The target was signal peptidase I from Eubacteriales.

Target sequence: MEPSYHNMQLVVLNKIDRLYQLGDVIAFQCKELNSVLVKRIVAGEGDTAYIRNGTLYVNGVESLFYPPEAFLYSGLLEEPIQLGKGEYLVIGDNLSESRDSRYPEVGVVKTGTIIGKICR

Starting design, an 89-residue minibinder: QNFKYFLIFKLDSEKDDYSDVIIVPFRADEKQLKKFVKELRKTLKKEVKGLTKKEAARKIYDIVVKLGKENNVEIDEDAFLKEVKKLLQ

Co-folded model of the target and the binder:
């Protein structure tokens, strides 16, 4: 086998700072995928989010984290999701390959599954 | 006792699914952290290229422990070794 590890990635997490804000990149345990995922928080506690015509809206306002019409797949966000306390939606930066909150196996990310957030 | 940081090494392909990871708890101040991480990225980019997953895991262990000591970074070596052993199974 010729596995090249030019794709090896090193990520540093802060596991003490548990104040998770919009735009933070977090690592969390995803039980359904039996994997640790690293994704960006696009909506959090108290927000309502949905994707319409390929554009992510949070609280009725077009999100600035992704270009308009960037989403070819809306998944669970085809319908509005209202987030409670300790609840977050996450999206990967590579929309075509990211398995994230648009998918049922990820869905809403709860605080208890979050390992930590990326150091800048 | 309070390991403030994790290093996560993803050893698989470009997938954003982190199924082949090594998670290393460590303690450092911010200055030590920046030097340690910068040196780690440089050294690992050179040393793990072309290795198999198991070879890379062993090399990562040796390099992280060595550079941690050189930069006065406290590594949770018992937790680290446990993580590496999972990948060698």
């Amino acid at each position: 086998m010729e596995p090249s590890y030019h794709n090896m990635q090193l990520v540093v997490l802060n596991k003490i700072d548990r104040l998770y804000q919009l735009g933070d990149v977090i690592a969390f345990q995803c039980k359904e995928l039996n994997s640790v995922l690293v994704k960006r928080i696009v909506a959090g506690e108290g927000d309502t989010a949905y994707i319409r015509n390929g554009t992510l809206y949070v609280n009725g306002v077009e999100s600035l984290f992704y270009p308009p019409e960037a989403f070819l797949y809306s998944g669970l966000l085809e319908e509005p999701i209202q987030l409670g306390k300790g609840e977050y939606l996450v999206i990967g930066d590579n929309l075509s390959e990211s398995r994230d909150s648009r998918y049922p196996e990820v869905g809403v990310v709860k605080t208890g599954t979050i390992i930590g957030k990326i150091c800048r | 006792q309070n390991f403030k940081y994790f290093l996560i090494f993803k050893l698989d392909s470009e997938k954003d699914d982190y199924s082949d990871v090594i998670i290393v708890p460590f303690r450092a101040d911010e200055k030590q952290l920046k030097k340690f991480v910068k040196e780690l990225r440089k050294t690992l980019k050179k040393e793990v290229k072309g290795l198999t997953k198991k070879e890379a895991a062993r090399k990562i262990y040796d390099i992280v422990v060595k550079l941690g000591k050189e930069n006065n970074v406290e590594i949770d070596e018992d937790a680290f070794l446990k993580e590496v052993k999972k990948l060698l199974q």

Every structure and binding outcome described here was computed, and none was measured.

The first mutant changed binder Lys4 to Asp, Ser13 to Tyr, Arg41 to Val and Lys53 to Tyr. It ranked worse than the starting design. Originally, Lys4 had formed a main-chain hydrogen bond with target Lys15 and rested against target Ile16. Arg41 had hydrogen-bonded to the backbone of target Leu10, Lys53 had lain against target Tyr5, and Ser13 had made no lasting contact. The mutant could not be placed reliably on the target, so its contacts were unknown, and no single replacement could be blamed.

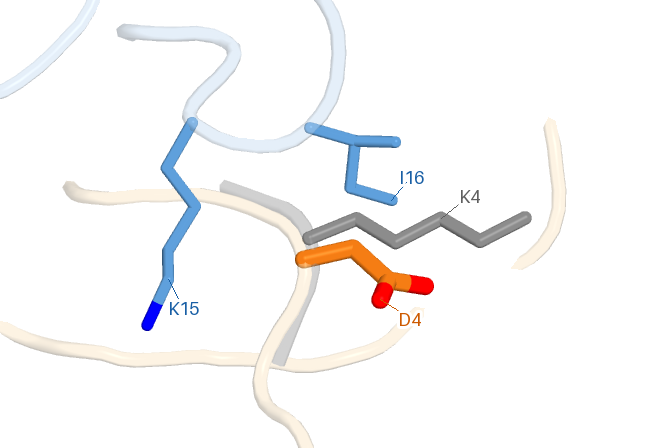
Binder Lys4 to Asp beside target Lys15 and Ile16, with the old side chain in gray, the new one in orange and target residues in blue. These views use one predicted model apiece and draw its polar contacts as dashes; the text follows the consensus of the predictions, so the two can differ.

Leu7 to Tyr, Asp17 to Asn, Leu44 to Ile and Lys53 to Arg, made together in the starting binder, underperformed in silico. Leu7, in the binder's first strand, had packed against target Leu10, and Leu44, in its first helix, against target Met8. Lys53 had met target Tyr5 from the second helix, while loop residue Asp17 had no regular partner. Reshaping the nonpolar contacts may have spoiled the fit, but the modelled complex was too uncertain to show this.

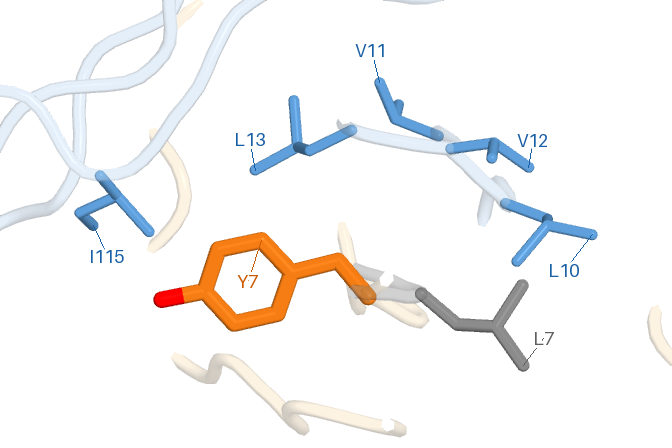
Binder Leu7 to Tyr, with target Leu10, Val11, Val12, Leu13 and Ile115.

Changing binder Lys4 to Pro left predicted affinity about the same, and the starting design was retained. Proline kept this loop position's main-chain hydrogen bond with target Lys15 and its contact with target Ile16, while binder Ser13 gained a contact with target Asn7. The lysine's positive charge therefore seemed dispensable.

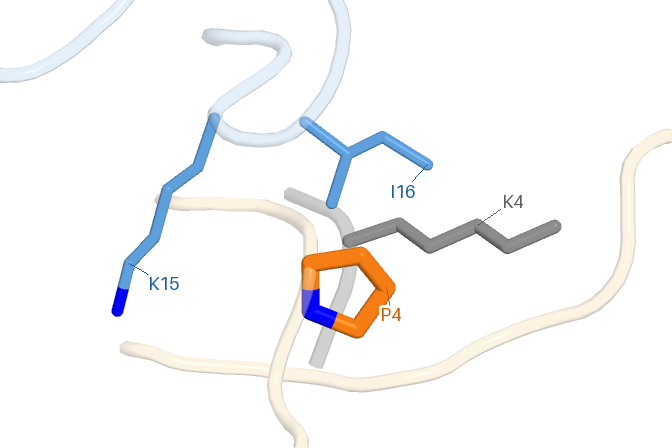
Binder Lys4 to Pro, next to target Lys15 and Ile16.

With binder Phe6 to Ala, predicted affinity rose. The phenylalanine, in the first strand, had touched target Lys15 and Ile115 while its backbone hydrogen-bonded to that of target Leu13. Alanine preserved the bond and the Lys15 contact but no longer reached Ile115, and a hydrogen bond from the backbone of binder Phe3 to target Lys15 also disappeared. Lost contacts could hardly explain a gain, though a small side chain may have let the strands pair more comfortably. This mutant became the best design so far.

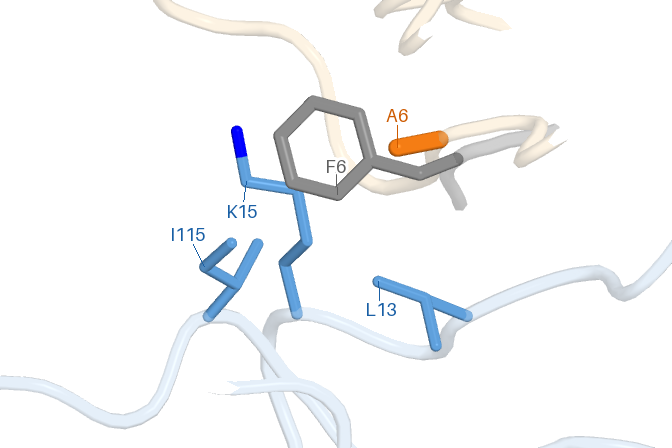
Binder Phe6 to Ala, among target Leu13, Lys15 and Ile115.

On the Ala6 background, binder Arg41 to Tyr made little difference to the ranking and was not kept. The arginine had reached from the first helix to hydrogen-bond with the backbone of target Leu10. Tyrosine only grazed that residue, and binder Leu11 lost its contact with target Met8. Neither interaction appeared essential in this setting.

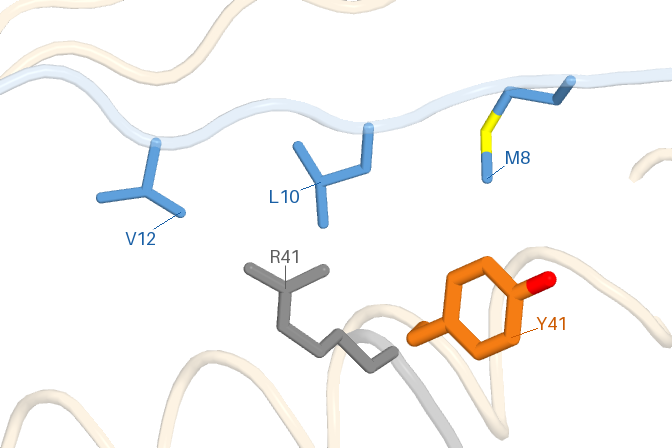
Binder Arg41 to Tyr, with target Met8, Leu10 and Val12.

The next mutant combined binder Lys4 to Ser, Phe9 to Leu, Leu11 to Glu and Leu40 to Met, and was a poorer predicted binder than the Ala6 design. Ser4 kept the main-chain bond but packed against target Lys15 instead of Ile16. Leu9 retained target Leu10 and added target Tyr5. Glu11 exchanged target Met8 for Pro3, and Met40 gave up target Leu10 for a glancing contact with Val12. Thinner hydrophobic cover over target Met8 and Leu10 was a plausible cause, although the replacements were not tested separately.

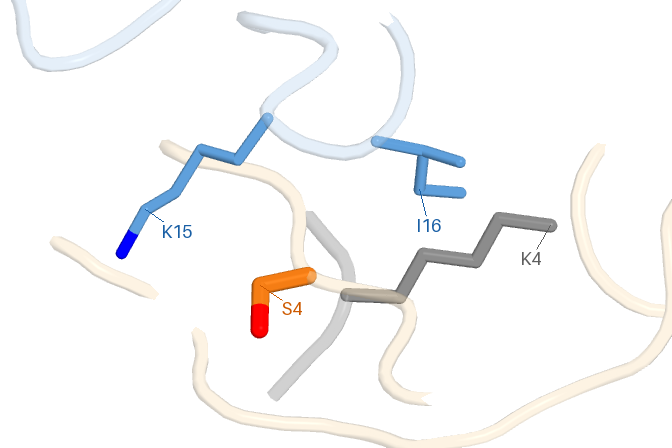
Binder Lys4 to Ser, alongside target Lys15 and Ile16.

Predicted affinity fell sharply when the binder received Ala6 to Trp, Ser13 to Leu, Ser19 to Leu and Leu40 to Phe. In the best design so far, both loop serines had only skimmed the target, whereas Ala6 lay against target Lys15 and Leu40 against target Leu10. No dependable arrangement of the complex emerged for the mutant. Crowding by tryptophan would agree with the earlier preference for alanine over phenylalanine, but the other replacements may also have contributed.

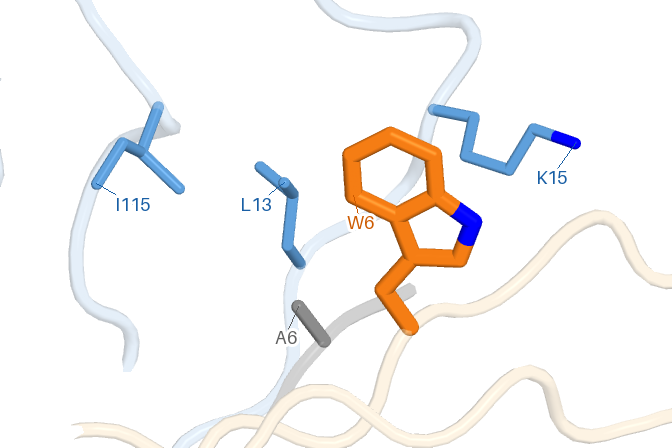
Binder Ala6 to Trp, with target Leu13, Lys15 and Ile115.

A mutant carrying binder Phe3 to Ile, Leu7 to Glu, Ile8 to Asn and Val48 to Leu ranked far worse than the Ala6 design. Leu7 had covered target Leu10, and Ile8 had paired with the backbone of target Val11 while packing against target Val11 and Leu13. Val48 had met target Met8, and Phe3 had merely brushed target Lys15. The new binding geometry was unresolved. Polar groups are costly to remove from water, so glutamate and asparagine in this nonpolar stretch were the likeliest culprits, though neither was isolated.

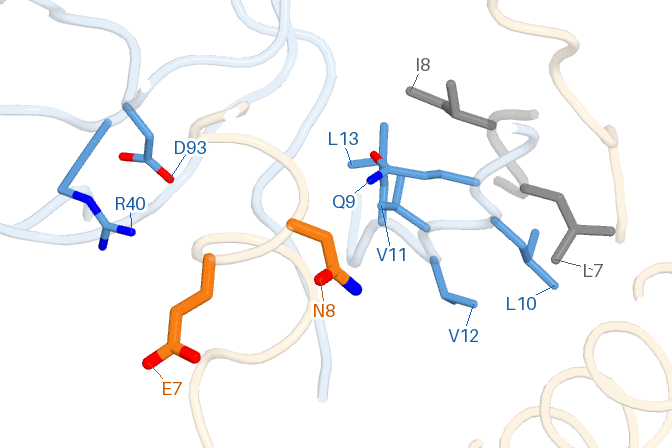
Binder Ile8 to Asn and Leu7 to Glu, with the mutant laid onto the earlier design's pose near target Gln9 through Leu13, Arg40 and Asp93.

Binder Lys10 to Ile was computed to be favorable. Both residues paired with the backbone of target Gln9 and packed against it, so the local contacts did not account for the improvement. Farther away, binder Ala56 came into contact with target Tyr5. Isoleucine suits strands and carries no charge, and either property might have helped beside the target's largely nonpolar strand. Ile10 joined Ala6 in the best design so far.

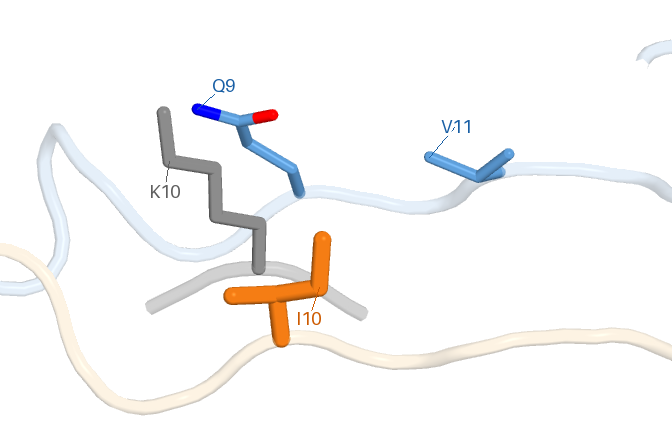
Binder Lys10 to Ile, beside target Gln9 and Val11.

Glu14 to His, in a binder loop, lowered predicted affinity relative to that design. The glutamate had made marginal contact with target Ser4, and histidine found no consistent partner. Elsewhere, binder Asp17 and Tyr18 gained contacts with target Leu37 and Val38, respectively, while binder Phe26 lost target Val12. The cost may have come from this wider shift more than from the loop position itself.

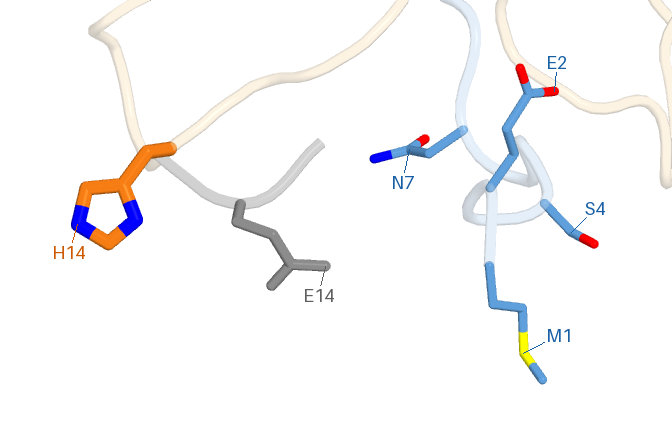
Binder Glu14 to His, with target Met1, Glu2, Ser4 and Asn7.

The binder replacement Phe3 to Leu underperformed in silico. Old and new side chains alike only brushed target Lys15 and Ile16, which offered no local explanation. The visible losses were remote, as binder Phe26 parted from target Val12 and binder Ala56 from target Tyr5.

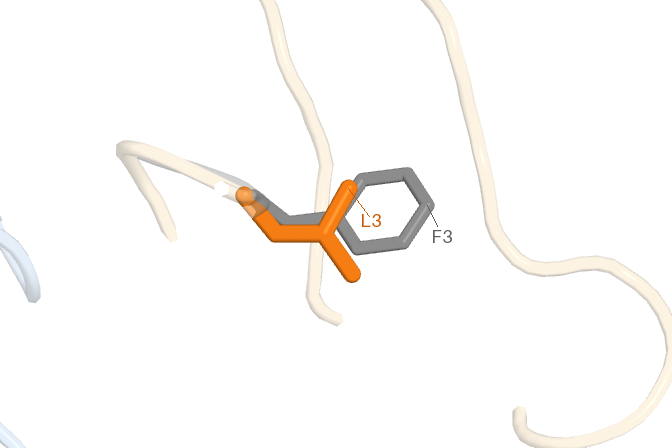
Binder Phe3 to Leu, with no target residue near enough to be drawn.

Changing binder Ala6 to Arg gave a poorer predicted binder. Arginine maintained the main-chain bond with target Leu13 and the contact with target Lys15. Binder Ile8 even gained packing against target Val11, and binder Asp12 met target His6 and hydrogen-bonded to target Asn7. A positive charge beside target Lys15 may have been unwelcome, but since neutral phenylalanine had also trailed alanine, excess size was the simpler common explanation.

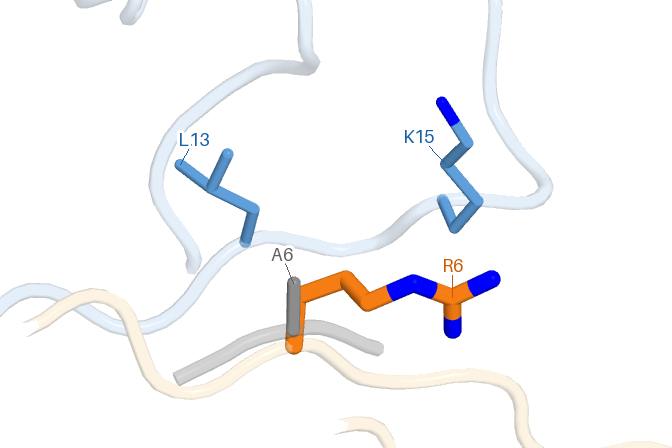
Binder Ala6 to Arg, near target Leu13 and Lys15.

Binder Asp17 to Phe ranked about level with the best design so far and was not carried forward. The aspartate had scarcely reached target Ser35, and the phenylalanine made no persistent contact, although binder Asp12 gained a hydrogen bond to target Asn7. Extra hydrophobic surface apparently offered little where it had nothing to lie against.

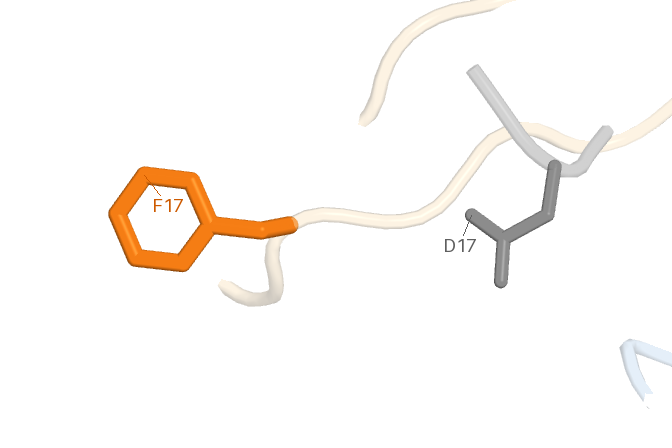
Binder Asp17 to Phe, with the old binder laid onto the new pose and no target residue close enough to be drawn.

Phe26 to Ala, in the binder's second strand, was computed to be unfavorable. The aromatic ring had rested on target Val12, which alanine did not reach. Binder Leu7 switched from target Leu10 to Val12, and the hydrogen bond between binder Asp12 and target Asn7 appeared again. Removing the ring probably left a gap that the leucine could fill only by abandoning its own partner.

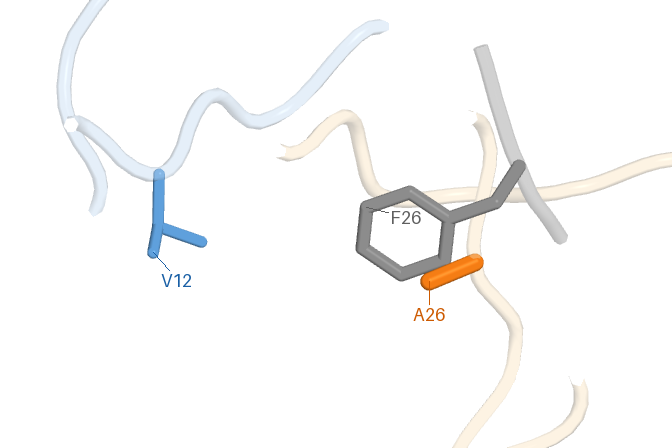
Binder Phe26 to Ala, with target Val12.

When binder Leu7 was changed to Asn, predicted affinity fell. Leucine had packed against target Leu10, whereas asparagine made only faint contact with target Val11 and Val12. Binder Ile10 also stopped packing against target Gln9, as did binder Phe26 against target Val12. Because the two side chains are similar in size, the result suggested a need for nonpolar character here. The earlier mutants containing glutamate or the bulkier tyrosine were consistent with a preference for an aliphatic residue.

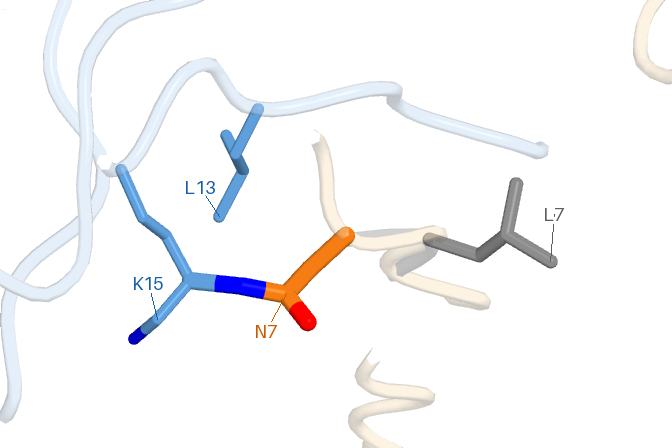
Binder Leu7 to Asn, with the old binder laid onto the new pose and target Leu13 and Lys15 drawn.

A mutant combining binder Ile8 to Leu, Ile10 to Met, Asp12 to Pro and Val21 to Thr outperformed the best design so far in silico by a wide margin. Leu8 and Met10 preserved their main-chain bonds with target Val11 and Gln9, respectively. Leu8 extended its packing from target Leu13 to include Val11 and Val36, and Met10 reached beyond target Gln9 to Val11 and Val38. Pro12 lay against target Tyr5 and Asn7, where aspartate had lacked a stable partner, while Thr21 largely surrendered the valine's contact with target Val36.

Elsewhere, binder Tyr5 met target Val12, binder Tyr18 met target Ser35, and binder Glu30 formed a salt bridge with target Arg120, although binder Ala56 lost target Tyr5. Leucine and methionine, which do not branch next to the backbone, may have spread more readily over the target's valines, and proline may have stiffened the adjoining loop. The gain could be credited only to the set, and all four replacements were kept.

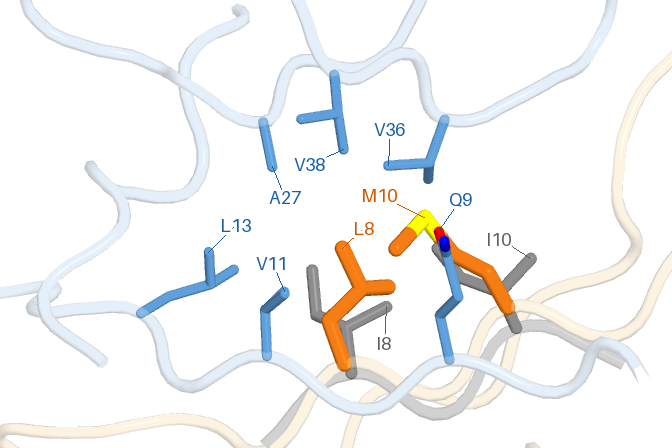
Binder Ile8 to Leu and Ile10 to Met, with target Gln9, Val11, Leu13, Ala27, Val36 and Val38.

This last mutant was the best overall, ranking far better than the start, with a confidently predicted interface. It differed from the starting binder by Phe6 to Ala, Ile8 to Leu, Lys10 to Met, Asp12 to Pro and Val21 to Thr.

Final design: QNFKYALLFMLPSEKDDYSDTIIVPFRADEKQLKKFVKELRKTLKKEVKGLTKKEAARKIYDIVVKLGKENNVEIDEDAFLKEVKKLLQ

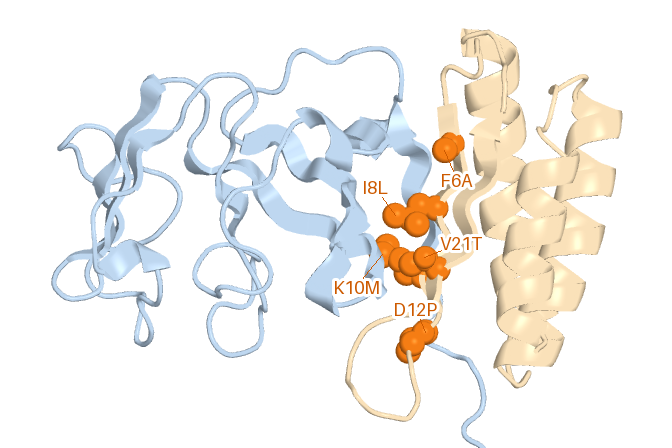
The whole final complex, with the target in pale blue, the binder in pale orange and the side chains that differ from the start as orange spheres.

The predictions favored a binder that laid a strand alongside the target's, with main-chain hydrogen bonds from binder positions 4, 6, 8 and 10 to target Lys15, Leu13, Val11 and Gln9. Position 4 accepted proline in place of lysine, and position 6 did best with a small alanine. Leucine at 8 and methionine at 10 covered the patch formed by target Val11, Leu13, Val36 and Val38, and were favored as a group with proline at 12 and threonine at 21. Target Met8, Leu10 and Val12 appeared to want hydrophobic cover, most clearly from binder Leu7 and Phe26, with further contacts from binder Phe9, Leu11, Val37, Leu40, Leu44 and Val48.

The predictions disfavored bulk at binder position 6, a polar residue at 7, lysine at 10 and removal of the ring at 26. They also preferred keeping binder Phe3 and Glu14, despite their slight contacts. Above all, they favored an intact strand pairing flanked by well-fitted nonpolar side chains.